# Changes to a minibinder against electron transfer flavoprotein subunit beta

The target was electron transfer flavoprotein subunit beta from Acetobacteraceae.

Target sequence: MRGVVLLSGGIDPVSGRPAVPRGEVAAIGLALSAGGAVGGLHVGEGSVAQRQAGGYGLERVDCLRGGGDAVAILAAHLSAPPPDLVLAGSRACGGEDSGMLPYLLAERLGWPLLAGVMAIGAVADGWLSVTIGLPLGARQEARIRLPCILCAHDAAPAPPFVFDRARRVVVRTVDVSDAPPVPVVEGVERPYRARPRLIGSAGPGGGGTVLENPEPAEAARVLLAHLRALGMLGSSEGASIDA

Starting binder sequence: SEREEEILKELEEFFKNFKEMEKQIEVPSEDPKFKGKMVKLGQNNKVGRENLGEELIVHLKRLLQ

In silico complex, binder last:
Amino acid sequence: MRGVVLLSGGIDPVSGRPAVPRGEVAAIGLALSAGGAVGGLHVGEGSVAQRQAGGYGLERVDCLRGGGDAVAILAAHLSAPPPDLVLAGSRACGGEDSGMLPYLLAERLGWPLLAGVMAIGAVADGWLSVTIGLPLGARQEARIRLPCILCAHDAAPAPPFVFDRARRVVVRTVDVSDAPPVPVVEGVERPYRARPRLIGSAGPGGGGTVLENPEPAEAARVLLAHLRALGMLGSSEGASIDA
Amino acid sequence: SEREEEILKELEEFFKNFKEMEKQIEVPSEDPKFKGKMVKLGQNNKVGRENLGEELIVHLKRLLQ
């Protein structure tokens, strides 16, 4: 089994220096526990953070240097050949934009994703067993088809730091050509100036009155109508009741 | 409008893709009658609802920017 750990190259808020975020340390631990070959992957210039990742047990880290969108760069790299498993830190780690990266990557690659992973179990018939941490300390087992993306739970066990490993890690810069432009959603590209009030009408546990298992086309129509009613589609011709 | 039709098409594609991804995740049934039986991820499952909500938010942020 081959695993890849996504490394953001974060900054330690106490020291102000490059460091591996706690959620990514947990992701390294999960990847190592799965067995097989494990490497780190960073988009951008390398820093001491990648050597620190070596201290937690990664023997190799590739830093992809190239122009373009980081998700597109990662998707192209991870498609040839695909690993079995991609690990990332928790979705709350490294700020909101860093929390979106694993989800954007999963969408781009067409891979399933699970977050809140506490442990990795056995592989059987192309399915990986995992343990998910739920609120209030609850845990739930799940199975996920490989290849997949897993986001570590913040409370997942961290591997120890070993200075000798940090000195031995191979950090390689790979110059990649600009990733092929991924088709941008045509006709839905506008300058963002407003703060969208896209609040969880279909959010976790809150939208219990929404269609149960609707066909994709019907779900899309219902959501579009909802977005229009919220004024989120721009220059709607809806009744302007401005006095 | 033509823009709204394009948004609709993108939303339909999102739900199609999400429906296919749900087939790639299994969790234990929440129905006591089927204790221990693994079932595909679904919106009536806590993990499924969280997963859909987060992926939809990410998709909408990109789509509406």

All structures, and all judgements of whether a change strengthened, weakened or maintained binding, were computed rather than measured.

## Binder helices, loops and first strand

The first candidate combined K19R in helix 1 with E54K and V58A in helix 2. Lys19 had formed a salt bridge with target Glu215, and Glu54 another with target Arg91, while Val58 lay against target Met100, Tyr103 and Leu104. The predicted effect on binding was favorable, and this became the working design. In a shifted pose, Arg19 hydrogen-bonded to target Asn213 and the Pro214 backbone, Lys54 rested on Tyr103, and Ala58 kept the valine's partners. Both salt bridges were gone, suggesting that neither was essential.

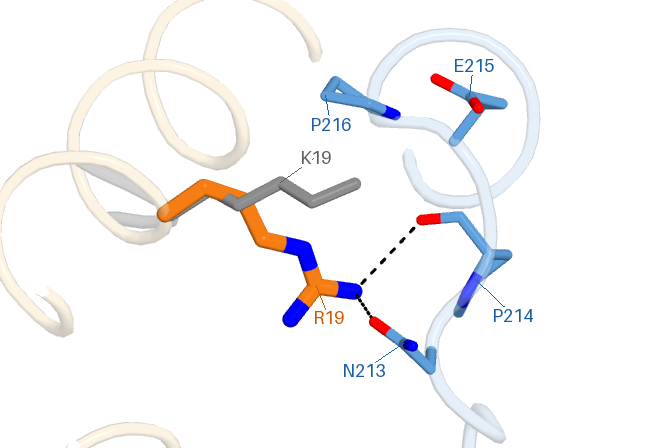
K19R near target Asn213 to Pro216, with the old side chain gray, the new one orange and target residues blue. Throughout, dashed lines are the polar contacts of just the one model drawn; the text goes by what most predictions agree on, which may be fewer bonds.

N44K, N45T and Q65N altered loop residues that had no stable contact with the target. Predicted recognition was poorer than in the working design, and the changes were dropped. Lys44 gained a salt bridge with target Glu212, Thr45 stayed unengaged, and Asn65 grazed target Tyr192. These contacts did not explain the decline.

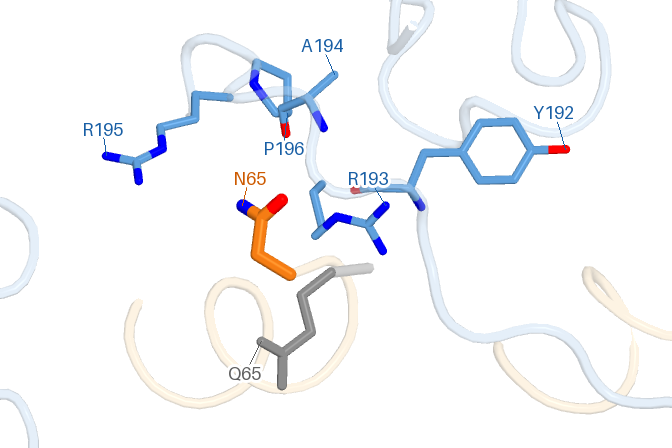
Q65N beside target Tyr192 to Pro196.

Next came E12M, I25T and N51I. Glu12 had rested on target Pro216 and Ala217, strand residue Ile25 on Pro112, Leu114 and Ile144, and Asn51 had hydrogen-bonded to the target's Leu113 backbone. Predicted binding was about the same, so the working design stood. The pose shifted, with Met12 against target Ala217 and Ala220, and Thr25 and Ile51 making only faint contacts. A new hydrogen bond from binder Asn17 to the target's Tyr103 backbone may have helped offset the looser packing.

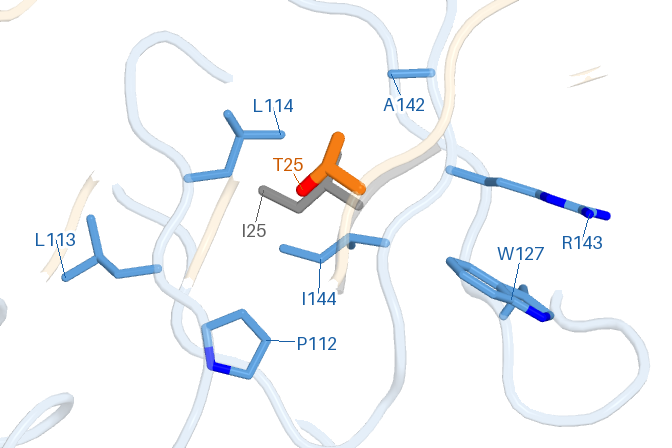
I25T among target Pro112, Leu114, Trp127 and Ile144.

Another candidate carried L8E, N51L and Q65N. Leu8 had contacted target Ala220, Arg221 and Leu224, Asn51 still held its backbone hydrogen bond, and Gln65 was free. This variant was predicted to bind more tightly and became the working design. Glu8 retained contact with Leu224, Leu51 settled on target Tyr103, and Asn65 had no lasting partner. Leucine against an aromatic ring was a plausible source of the gain, although no variant isolated it.

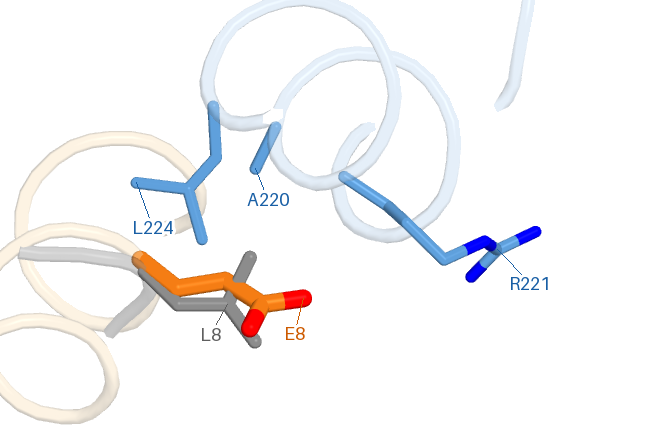
L8E beside target Ala220, Arg221 and Leu224.

## Helix 2 at target Glu107

H59Y alone replaced a histidine that lay against target Glu107 and hydrogen-bonded to it. Predicted affinity decreased sharply, and His59 was retained. Tyr59 still touched the glutamate but made no hydrogen bond, the pose shifted, and binder Arg62 left target Val71. The longer tyrosine probably could not place its hydroxyl where the histidine ring had met the carboxylate.

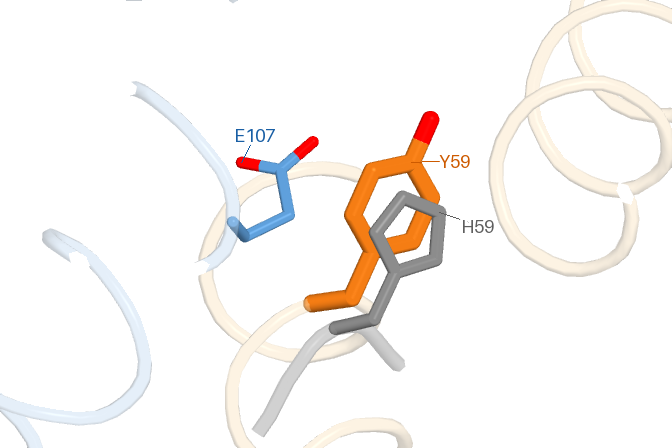
H59Y next to target Glu107.

## The face of helix 1

E4D, F14Y and K16N were evaluated together. Glu4 had formed a salt bridge with target Arg228 and touched Leu233, Phe14 had brushed target Glu107, and Lys16 had leaned on target Pro216. The prediction was strongly unfavorable, and the set was discarded. Asp4 kept the salt bridge but lost Leu233, Tyr14 had no stable contact, and Asn16 stayed on Pro216. As the pose shifted, binder Leu51, Ala58 and His59 each lost packing, suggesting that disturbing helix 1 could also unseat helix 2.

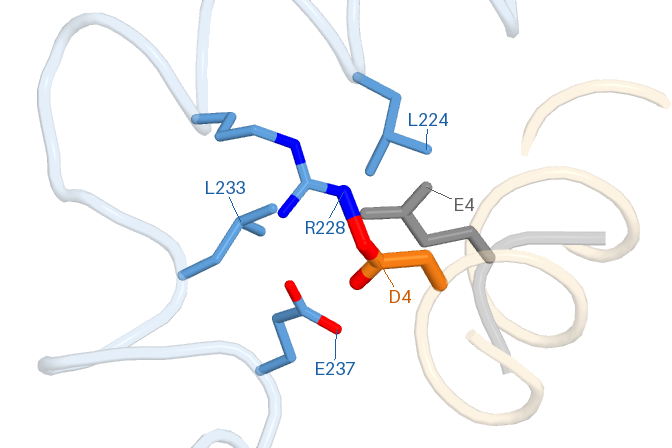
E4D near target Leu224, Arg228, Leu233 and Glu237.

The next candidate introduced E8H, L11Y and A58M. Glu8 had touched target Leu224, Leu11 had sat against Ala220, Leu223 and Leu224, and Ala58 against Met100 and Leu104. Predicted recognition was far poorer than in the working design, which was kept. His8 hydrogen-bonded to the target's Ala217 backbone, but Tyr11 lost Leu224 and Met58 found no steady partner. The larger side chains at 11 and 58 may have fitted these close hydrophobic surfaces poorly, displacing the binder.

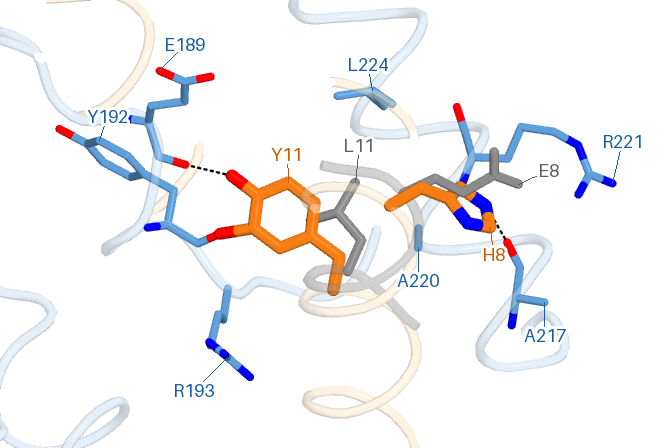
L11Y and E8H near target Ala217, Ala220, Arg221 and Leu224.

E4D was then paired with E12Q and F15L. Besides Glu4 at target Arg228 and Leu233, this affected Glu12 at Pro216 and Ala217, and Phe15, which covered target Pro216, Ala219, Ala220 and Leu223. The predicted outcome was a steep decline, and none was carried forward. The binder took a different pose, in which Asp4 and Gln12 were disengaged and Leu15 only skimmed target Leu233. Losing the broad phenyl ring may have removed an anchor, though the other changes could have contributed.

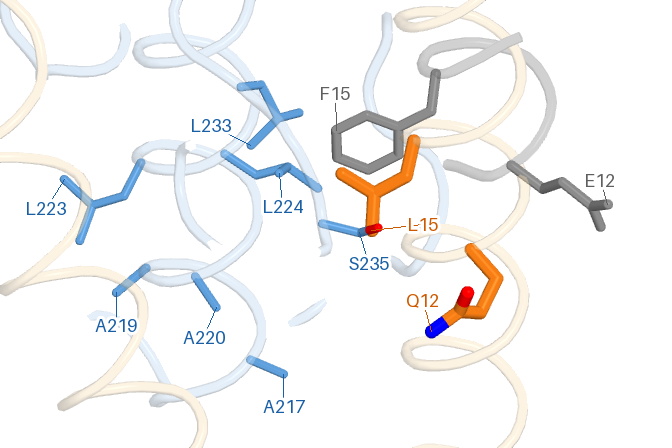
F15L and E12Q with target Ala217, Ala220, Leu223 and Leu233.

## Position 7, position 14 and the binder strands

I7T, Q43A and L56S formed the next candidate. Ile7 had nestled against target Val185, Leu224 and Leu233, Gln43 had grazed Asn213 and Pro214, and Leu56 had contacted Leu223. The binder was predicted to bind much more loosely, and the variant was set aside. Thr7 scarcely reached Leu224, while Ala43 and Ser56 made no stable contact. Small polar residues at 7 and 56 probably left the target's leucines poorly covered.

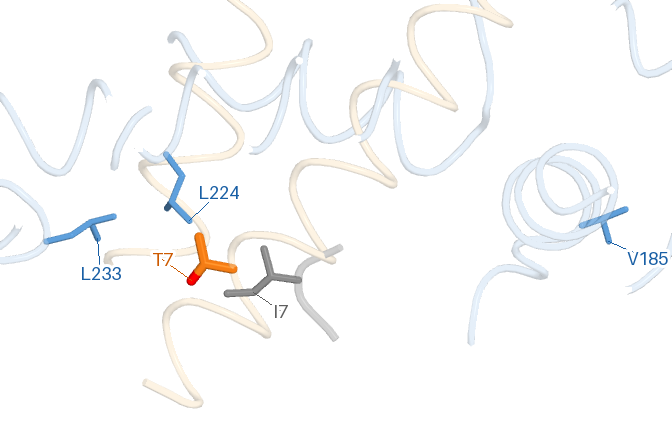
I7T beside target Val185, Leu224 and Leu233.

I7Y was combined with the strand changes I25Q and E26D. Ile7 and Ile25 had occupied their respective hydrophobic patches, while Glu26 had lain on target Trp127 and held Arg143 through a salt bridge and a backbone hydrogen bond. Predicted affinity fell greatly, and the working design was unchanged. No reliable pose emerged, so the new contacts were unknown. Crowding at 7, a polar amide at 25 or the shorter reach of aspartate could each have been responsible.

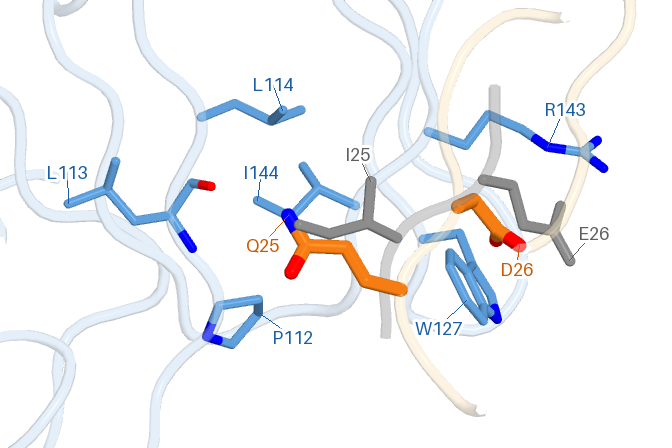
I25Q and E26D laid onto the earlier design's pose, near target Pro112, Leu114, Trp127, Arg143 and Ile144.

F14Y was now evaluated alone, adding a hydroxyl to a ring that had only brushed target Glu107. The computed effect was strongly unfavorable, and Phe14 stayed. Tyr14 lay against Glu107 and binder Asn17 hydrogen-bonded to it, while binder Arg62 lost target Val71. These contacts did not account for so large a decline, but the result suggested that F14Y could have sufficed to harm the earlier candidate containing it.

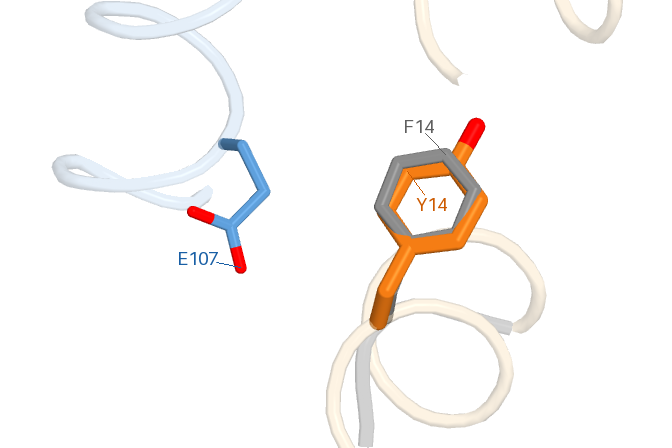
F14Y next to target Glu107.

R3Y, I7M and K23M all fell in helix 1. Arg3 had rested on target Val185, Ile7 on Val185, Leu224 and Leu233, and Lys23 had lightly touched target Trp127. Predicted recognition was far below that of the working design, and the changes were rejected. The complex could not be modelled with confidence. Every candidate replacing Ile7 had fared badly, hinting that its branched hydrophobic shape mattered, although each also carried other changes.

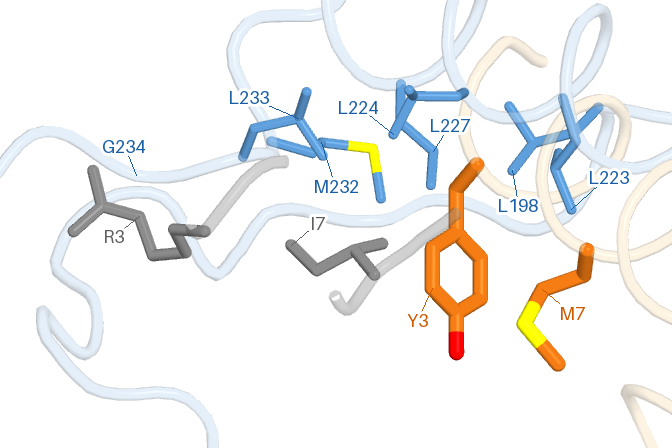
R3Y and I7M laid onto the earlier design's pose, near target Leu223, Leu224, Leu227, Met232 and Leu233.

The following changes were Q24K, K40L and R62V. Gln24 had contacted target Pro112 and Arg145, pairing with the latter's backbone, and Lys40 had skimmed Trp127. Arg62 had formed a salt bridge with target Asp69 and lain against Val71 and Leu104. The predicted outcome was a large decline, so the working design remained. Again there was no dependable pose. Lysine at 24 might have been repelled by Arg145, and valine at 62 could not have supplied the salt bridge.

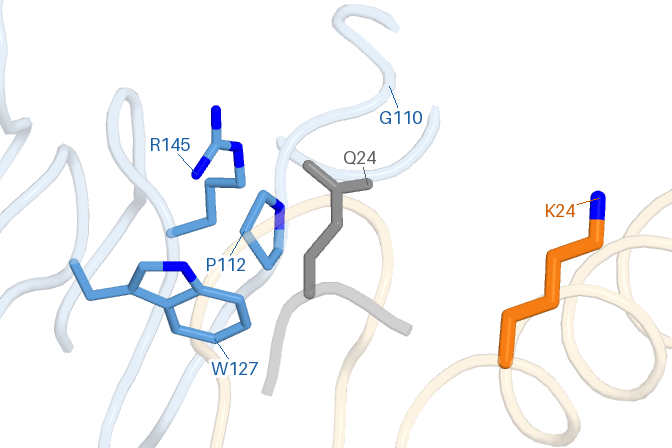
Q24K laid onto the earlier design's pose, near target Gly110, Pro112, Trp127 and Arg145.

## The target helices bearing Tyr103 and Leu223

The single change E55M replaced a helix 2 glutamate that rested on target Tyr103. With it, the binder was predicted to bind more tightly, and it entered the working design. Met55 kept Tyr103 and also reached target Glu107, although binder Glu26 lost some packing against Arg143. Methionine probably suited the aromatic surface better while removing a negative charge near Glu107.

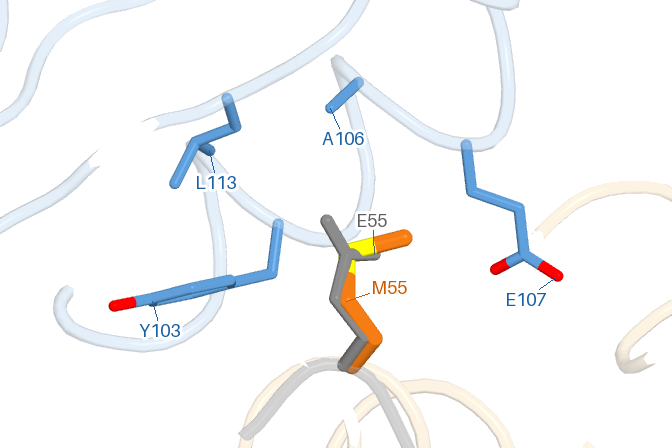
E55M among target Tyr103, Ala106, Glu107 and Leu113.

L11V, K23F and V47L were then made together. Leu11 had contacted target Ala220, Leu223 and Leu224, whereas Lys23 had only grazed target Trp127, and Val47 Leu114 and Gln140. Predicted affinity decreased, and the candidate was not adopted. Val11 kept the same partners, Phe23 remained marginal, and Leu47 reached target Ile132 and Gln140. Elsewhere, some contacts formed, while binder Pro28, Ile57 and Lys61 each lost one. Valine may have filled its site less fully than leucine, but the contacts gave no clear cause.

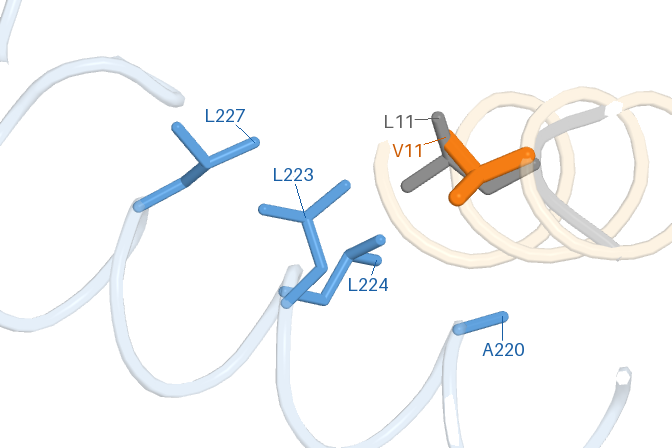
L11V against target Ala220, Leu223, Leu224 and Leu227.

## The resulting interface

The best design carried L8E, K19R, N51L, E54K, E55M, V58A and Q65N. It was predicted to bind far better than the starting binder, with a confidently modelled interface.

Final binder sequence: SEREEEIEKELEEFFKNFREMEKQIEVPSEDPKFKGKMVKLGQNNKVGRELLGKMLIAHLKRLLN

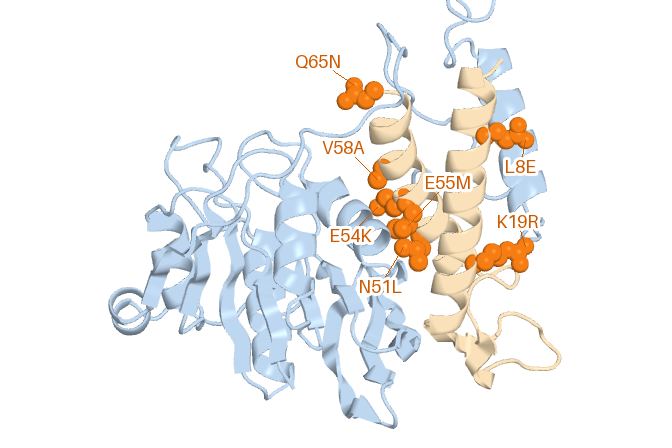
The final complex, with the target pale blue, the binder pale orange and side chains that differ from the start as orange spheres.

Along the target surface from Pro216 to Leu233, the predictions favored hydrophobic side chains of closely matched size: binder Ile7, Leu11, Phe15 and Leu56. Glu4 at target Arg228 and Arg19 at the Pro214 backbone flanked them, and position 8 tolerated glutamate. At the target strand bearing Arg143 and Arg145, the favored design kept backbone pairing through Gln24 and Glu26, with Ile25 between them, although a candidate with Thr25 was tolerated.

Around target Tyr103, the predictions favored nonpolar residues, most clearly Met55 and possibly Leu51, with a small residue at 58, His59 to hydrogen-bond to target Glu107, and Arg62 to reach Asp69. They disfavored tyrosine at 14 or 59, each tested alone. Less certainly, since the changes came in groups, they disfavored shortening Glu4 or Phe15, replacing Ile7, Leu11 or Arg62, enlarging position 58 to methionine, and placing a small polar residue at 56.